Biochemist: The target is bacterial dihydroneopterin aldolase: MIKESRISIFVKSMRVNIRIGLHDFEKVAPQPVDVSVELFVGADYLKRVQAGGDVVDYAQIHDAVLAWEERDHVELIEAYLEELLGLGFGFQDVIAVRASISKPDIFEKAQGAGVEVFMRRADWF

The starting nanobody, numbered sequentially along its chain, is: EVQLVESGGGLVQTGDSLRLSCAASGSTSNIGVVAWFRQAPGKQRELVARVFRETQIYYADFAKVRFTISRDTAKQTVYLQMSSLRPEDTAVYYCAVRKYLLAYWGQGTQVTVSS

Computed backbone of the complex, before any changes:
């Protein structure tokens, strides 16, 4: 399947407590979510960084997600996913982003429920 | 749903300037991205310029010096100021917005630059 070596930069399963959801019971208190972001870079990434190019810095993703804990209530997961896509594609070397937000406590019998997006730069504007 | 209507296209000469306008209506709250694209005959549609969250502006290489994107949020209008136009800029120009994960497109406005 994969013909070339690939590099991605990521934050995986970051747990934060945020005010999110459409349901009235969700609007009374923060709930935990698990956030994952994977930034896919082109094959030339390492050569560009060694030549002095900008590093794709996962700390910027971490800090943005952590800051969500300070926000007022947001109804749709998709609003946060849009933010993650925008941040990821702000790095010129990123050619695709996978991002997910999952509510681990919403269903007792499920590990979680949420939304995941995979977006190529060609489909993002 | 969001409706987009472009205007300001037309026939101009090499070296002229044009300003394209895109009026947005409908459910315009929470539009996070506004952009202009163009499609020349026989070519794939390509991004010209984009504004993310009113602060991050990107221009394609061909547009960096000659084109300026701007947004008037009070009027719900997006502009593309084009200067020093060349025959290679001849295309249908499309306004686009993204609300969350959904993209909405205008009908396009023709720009023709004669030599």
């Amino acid at each position: 399947m994969i013909k070339e070596s690939r590099i991605s930069i990521f934050v995986k399963s970051m747990r934060v407590n945020i005010r999110i959801g459409l349901h009235d019971f969700e609007k009374v208190a923060p709930q935990p979510v698990d956030v994952s972001v994977e930034l896919f870079v082109g094959a030339d990434y390492l050569k560009r960084v060694q030549a002095g190019g900008d590093v794709v810095d996962y700390a910027q993703i971490h800090d943005a997600v952590l800051a969500w804990e300070e926000r007022d209530h947001v109804e749709l997961i998709e609003a946060y996913l849009e933010e993650l896509l925008g941040l990821g594609f702000g790095f010129q070397d990123v050619i695709a982003v996978r991002a997910s937000i999952s509510k681990p406590d919403i269903f007792e019998k499920a590990q979680g429920a949420g939304v995941e997006v995979f977006m190529r730069r060609a489909d993002w504007f | 749903e969001v409706q987009l209507v472009e205007s300001g296209g037309g026939l101009v000469q090499t070296g002229d300037s044009l300003r394209l306008s895109c009026a947005a209506s409908g459910s315009t709250s929470n539009i996070g991205v506004v952009a202009w694209f163009r499609q020349a005959p026989g070519k794939q549609r390509e991004l010209v310029a984009r504004v993310f969250r009113e602060t991050q502006i990107y221009y394609a290489d061909f547009a960096k010096v000659r084109f300026t994107i701007s947004r008037d949020t009070a009027k719900q209008t997006v502009y593309l100021q084009m200067s020093s136009l060349r025959p290679e800029d001849t295309a249908v120009y499309y306004c686009a917005v993204r609300k969350y994960l959904l993209a909405y497109w205008g009908q396009g406005t023709q720009v023709t630059v004669s030599s």

Structural biologist: Every structure and binding outcome we discuss is a computational prediction rather than a measurement.

Biochemist: What does R53G do in the first trial?

Structural biologist: It is predicted to bind worse. Arg53, in the binder's CDR2, forms a salt bridge with the target's Glu82. Glycine cannot pair with that charge, which may explain why the variant has no reliable pose. The starting design remains the baseline.

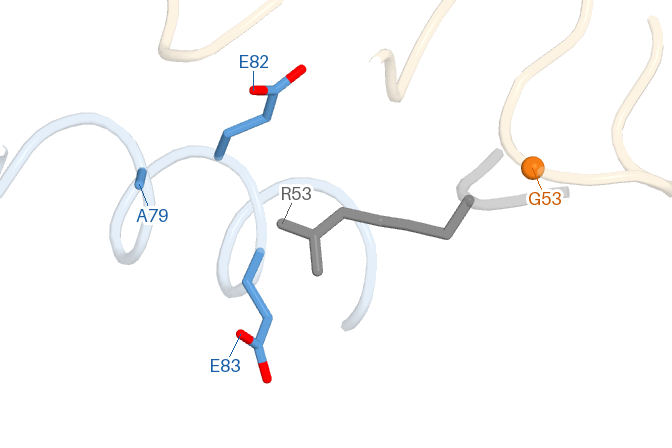
R53G beside target Ala79, Glu82 and Glu83, with the old side chain gray, the new one orange and target residues blue. Here and below, any dashes link polar atoms that lie close in one sampled model; some don't hold up in repeat predictions, and the text doesn't count them.

Biochemist: How about V33P, Y58F, L101G and A103D?

Structural biologist: Predicted affinity falls sharply. In the baseline, binder Val33 and Ala103 rest against target Phe125, binder Leu101 meets target Glu78 and Leu81, and binder Tyr58 has no lasting contact. The variant cannot be placed confidently. Removing leucine and putting a charge beside an aromatic ring are both plausible causes.

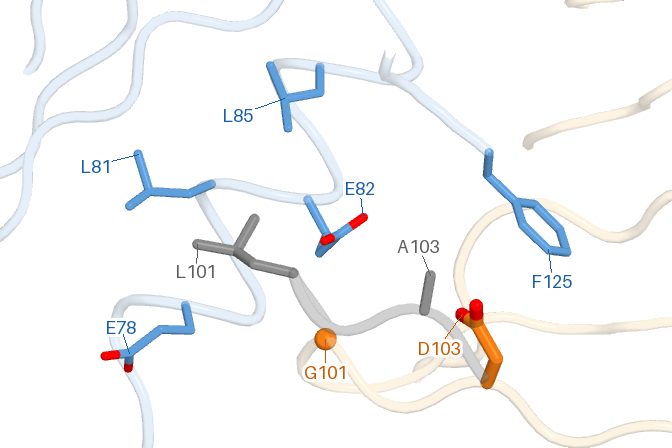
L101G and A103D with target Glu78, Leu81 and Phe125.

Biochemist: And G32R, R50K and F52M?

Structural biologist: That combination outperforms in silico and becomes the baseline. Where glycine only grazes target Glu82, the new CDR1 Arg32 lies against it and forms a salt bridge. Binder position 50 still brushes target Phe125, while position 52 loses its faint touch on target Glu83. Binder Arg98 also trades a hydrogen bond to target Asp123's backbone for a salt bridge with Glu82. Charge pairing may contribute, though no swap is isolated.

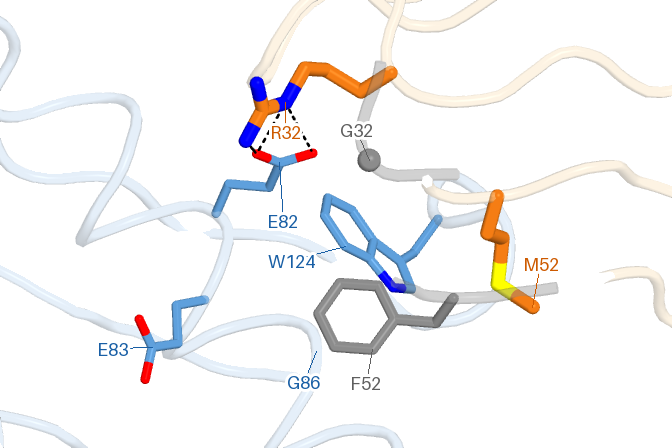
G32R and F52M near target Glu82 and Glu83.

Biochemist: What happens with A103T?

Structural biologist: It is expected to hurt, so alanine stays. Both residues at this CDR3 position sit against target Phe125, so the contacts don't explain the difference. Threonine's larger, more polar side chain may suit the ring less well.

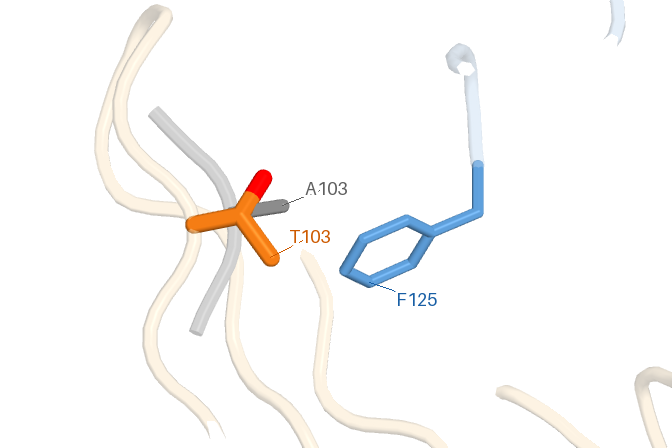
A103T next to target Phe125.

Biochemist: What about V33L, K50R and Y100N?

Structural biologist: They underperform badly in silico, with no dependable pose. In the baseline, binder Val33 contacts target Phe125, binder Lys50 skims it, and CDR3's Tyr100 lies on target Glu78 and Ala79. Asparagine offers that helix much less surface, although the other swaps could matter too.

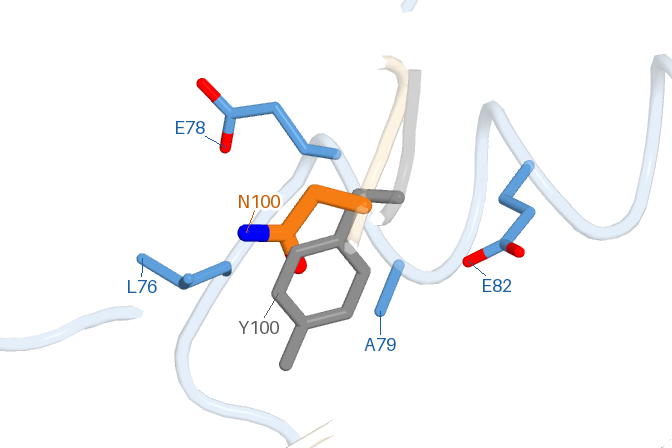
Y100N with target Leu76, Glu78, Ala79 and Glu82.

Biochemist: How do R32S, V33L, K50R and R53G fare?

Structural biologist: Predicted affinity decreases greatly, and the binder's placement becomes uncertain. Serine cannot keep binder Arg32's salt bridge to target Glu82, and positions 33 and 50 both grow beside target Phe125. Binder Arg53 has no persistent contact in this baseline. Lost charge pairing or crowding could be responsible.

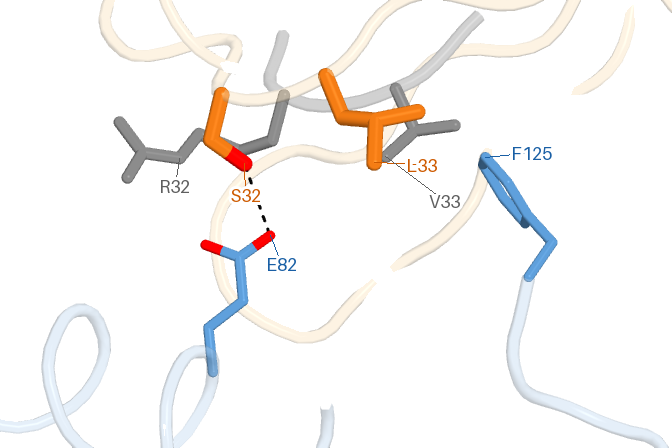
R32S and V33L beside target Glu82 and Phe125.

Biochemist: And Y100N by itself?

Structural biologist: It is predicted to bind far worse. Binder Tyr100 covers target Glu78 and Ala79, whereas asparagine holds no stable contact. Here the loss belongs to one swap, suggesting that a broad ring suits this helical surface better than a short polar amide.

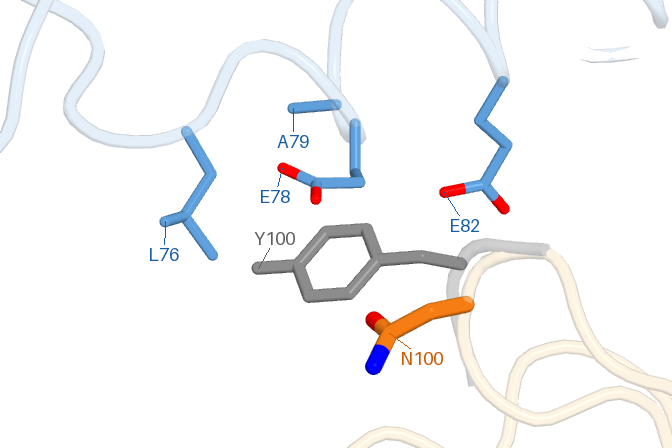
Y100N near target Glu78 and Ala79.

Biochemist: What comes of R32K, V33F, Y100I and A103F?

Structural biologist: Predicted affinity falls steeply, and no convincing pose emerges. Lysine retains the charge that binder Arg32 offers target Glu82, but isoleucine removes the ring lying on target Glu78 and Ala79. The phenylalanines replace small side chains against target Phe125 and may overfill that space.

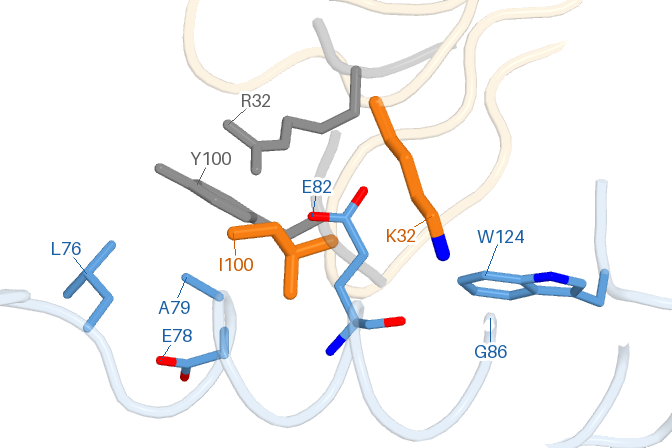
Y100I and R32K, laid onto the earlier design's pose, with target Glu78, Ala79 and Glu82.

Biochemist: What about A35G, Y100T and L101K?

Structural biologist: These are expected to hurt considerably. In the baseline, CDR1's Ala35 meets target Phe125, binder Tyr100 covers target Glu78 and Ala79, and binder Leu101 nestles among target Glu78, Leu81, Glu82 and Val117. The variant has no trustworthy pose. I infer lost packing, and lysine may fit poorly in a partly hydrophobic site despite the nearby acids.

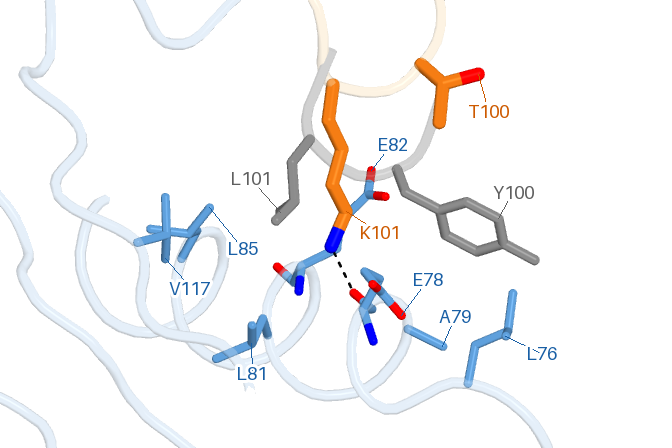
L101K and Y100T among target Glu78, Ala79, Leu81 and Val117.

Biochemist: And R32S, V33L, L102V and A103D?

Structural biologist: The variant underperforms by a wide margin in silico and cannot be positioned reliably. It gives up binder Arg32's salt bridge to target Glu82 and adds bulk and charge where binder Val33 and Ala103 meet target Phe125. CDR3's Leu102 has no consistent contact to lose. The baseline still carries just G32R, R50K and F52M.

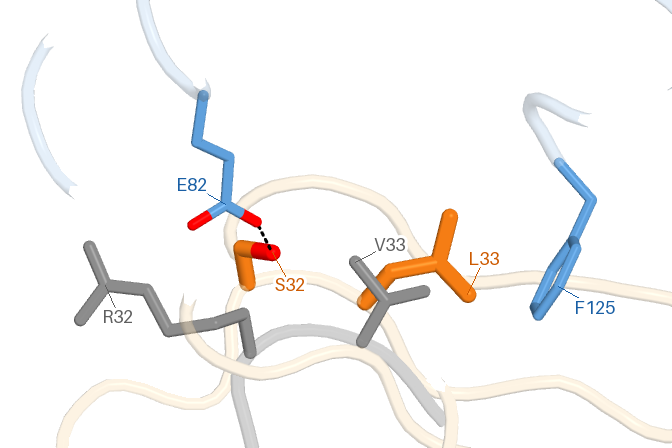
R32S and V33L with target Glu82 and Phe125.

Biochemist: What does M52F do?

Structural biologist: Predicted affinity rises, and this return to the starting residue joins the baseline. Binder Met52 makes no sustained contact, while phenylalanine lightly touches target Glu82, and binder Tyr100 now rests on that glutamate too. The rigid ring may help seat the loops, but these small contact changes explain the gain only partly.

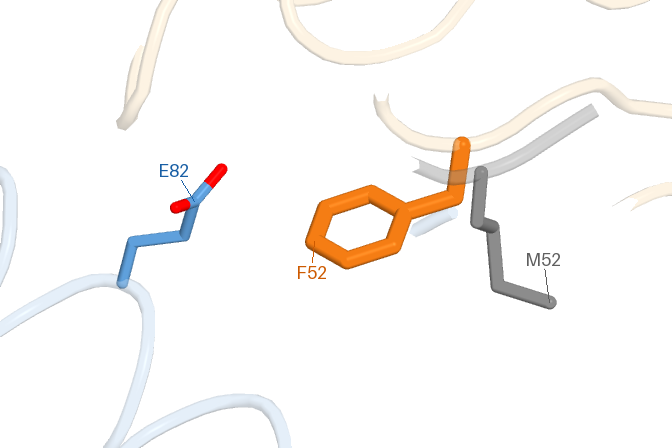
M52F beside target Glu82.

Biochemist: How about S29D, R32S, K50Y and R53G?

Structural biologist: Together they are predicted to bind better, and all are carried forward. Binder Lys50, which by now hydrogen-bonds to target Phe125's backbone, gives way to a tyrosine that bonds to target Phe89's backbone and leans on target Trp124. Binder Ser32 hydrogen-bonds to target Glu82 in place of the salt bridge. Positions 29 and 53 have no regular contact before or after.

Elsewhere, binder Val33 gains target Trp124 and binder Phe52 gains target Glu83 and Gly86, while binder Tyr100 leaves Glu82. The wider packing may outweigh the lost salt bridge, but tyrosine cannot be credited alone.

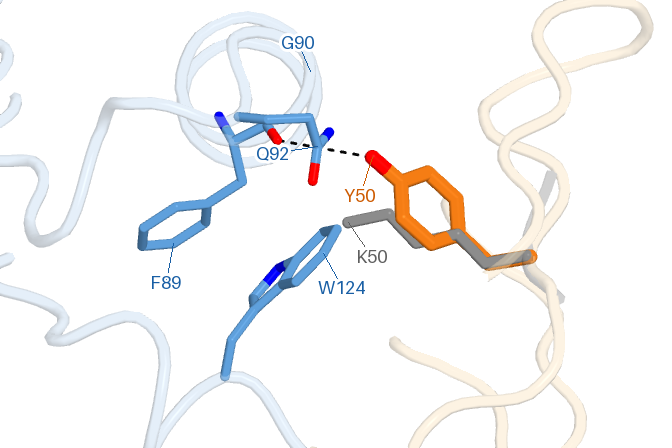
K50Y, with the old binder laid onto the new pose, near target Phe89 and Trp124.

Biochemist: What happens with S32Y, V33P, F52G and L101G?

Structural biologist: Predicted affinity decreases sharply, and the binder shifts. Its position 32 loses the hydrogen bond to target Glu82, and position 52 leaves target Glu83, Gly86 and Leu87. Binder Pro33 only skims target Glu82 and Phe125, losing valine's packing on Trp124 and Phe125. Binder Gly101 merely brushes Glu82, without leucine's packing or backbone hydrogen bond.

Binder Tyr50 and Tyr100 lose contacts as well. New ones, from binder Gln56 to target Glu83 and Leu87 and from Tyr50 to target Gly86, apparently don't compensate.

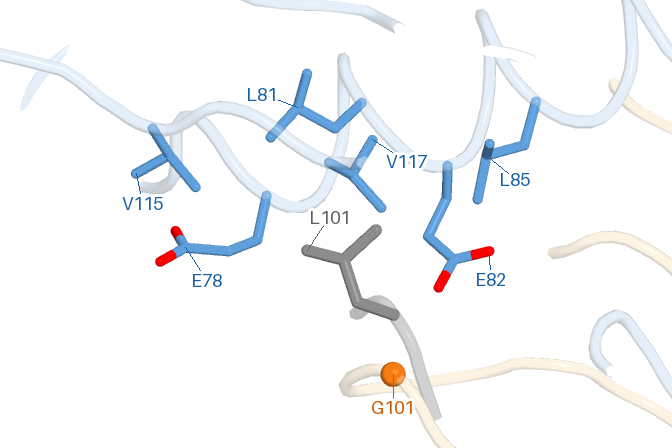
L101G with target Glu78, Leu81, Glu82 and Val117.

Biochemist: And L101V alone?

Structural biologist: It is expected to hurt a great deal. Binder Leu101 reaches target Glu78, Leu81, Glu82 and Val117, and its backbone hydrogen-bonds to Glu82. With valine, the pose is unresolved. Valine is also hydrophobic, but it is shorter and branches nearer the backbone, so reach and shape probably matter here.

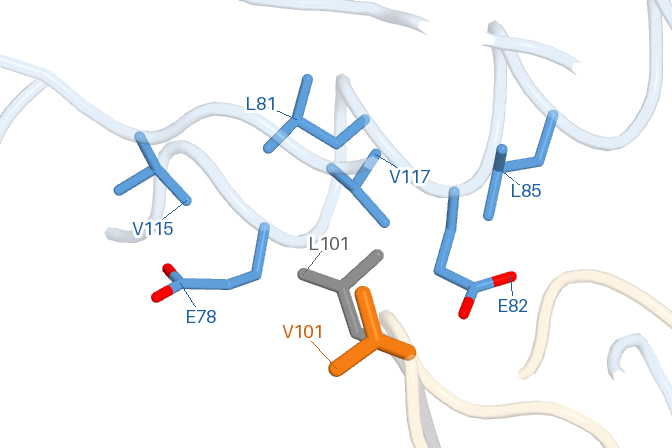
L101V, laid onto the earlier design's pose, near target Leu81, Glu82 and Val117.

Biochemist: How do V33L, Y50R and A103D fare?

Structural biologist: They are predicted to bind much worse, with no credible pose. All alter the binder's grip on the target's aromatic tail: Val33 meets target Trp124 and Phe125, Tyr50 meets Trp124, and Ala103 meets Phe125. The tyrosine that bonds to target Phe89's backbone is also gone. Burying aspartate could be costly, though its share is unknown.

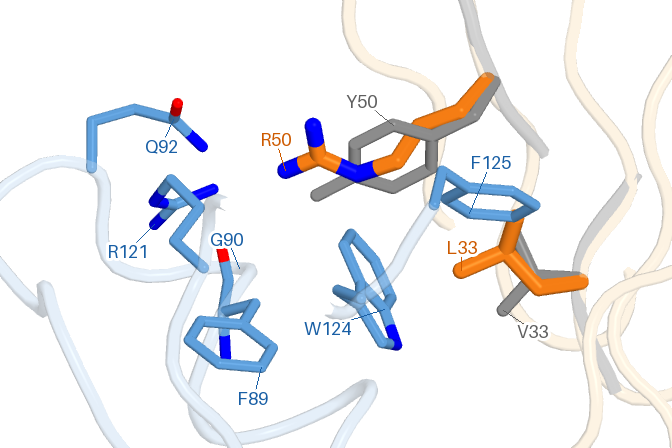
Y50R and V33L, laid onto the earlier design's pose, with target Phe89, Trp124 and Phe125.

Biochemist: What about Y50R, K99R and Y100N?

Structural biologist: This set underperforms the baseline in silico. Binder Arg50 keeps target Trp124 and adds packing on target Phe125, bonding to that residue's backbone instead of Phe89's. Binder position 99 grazes target Glu82 either way. Binder Asn100 retains target Glu78 and Ala79 but loses Leu76. Also gone are binder Ser32's hydrogen bond to Glu82, binder Arg98's to the Trp124 backbone, and binder Tyr58's contact with target Gln92. These scattered losses may add up.

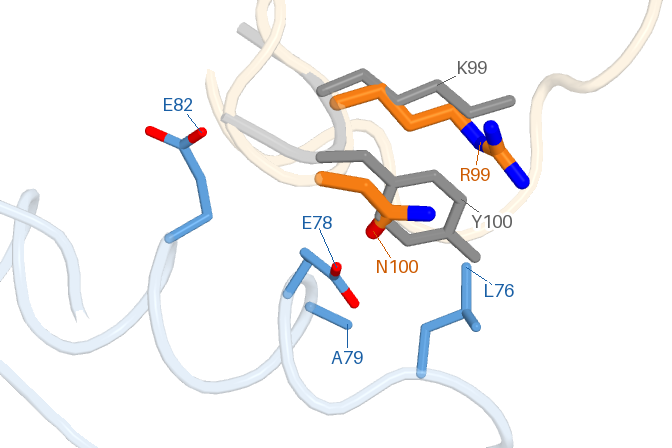
Y100N and K99R near target Leu76, Glu78, Ala79 and Glu82.

Biochemist: Which design is best overall?

Structural biologist: The one from the twelfth trial, which differs from the start by S29D, G32S, R50Y and R53G. It is predicted to bind far better than the start, with a confidently modelled interface.

Its sequence is: EVQLVESGGGLVQTGDSLRLSCAASGSTDNISVVAWFRQAPGKQRELVAYVFGETQIYYADFAKVRFTISRDTAKQTVYLQMSSLRPEDTAVYYCAVRKYLLAYWGQGTQVTVSS

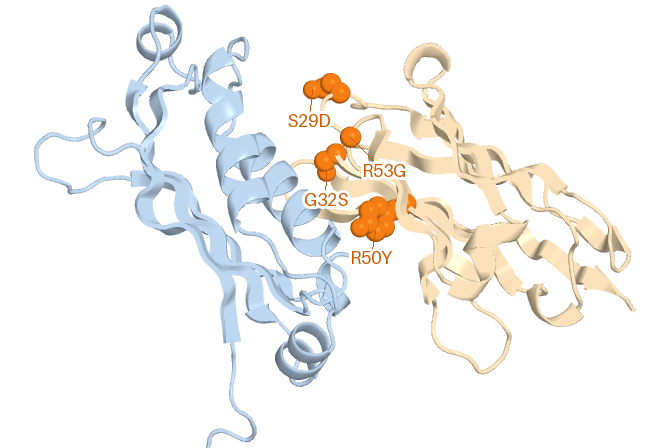
The whole final complex, with the target pale blue, the binder pale orange and side chains that differ from the start as orange spheres.

Biochemist: So what does this target want from a binder?

Structural biologist: The predictions favor a snug, largely nonpolar cradle for target Phe125, built from binder Val33, Ala35, Ala96, Arg98 and Ala103, with framework Phe37 and Trp105. Alanine is preferred to threonine at 103. Larger residues or proline at 33, and aspartate at 103, appear only in losing combinations, so the case against them is less direct.

Along the target's helix, they favor an aromatic ring at binder position 100, over target Leu76, Glu78 and Ala79, and leucine at 101, reaching target Leu81 and Val117. Avoid shortening either, since Y100N and L101V each cause a large predicted loss. Phenylalanine is preferred to methionine at 52, where it ends up against target Glu83, Gly86 and Leu87.

They also favor polar partners for target Glu82, here binder Arg98's charge, Ser32's hydroxyl and Leu101's backbone. Binder Tyr50 links target Phe89 and Trp124, and binder Tyr58 meets target Gln92. Arginine at 32 or 53 seems dispensable in that setting, so judge each swap alongside its neighbours and avoid leaving Glu82 without a partner.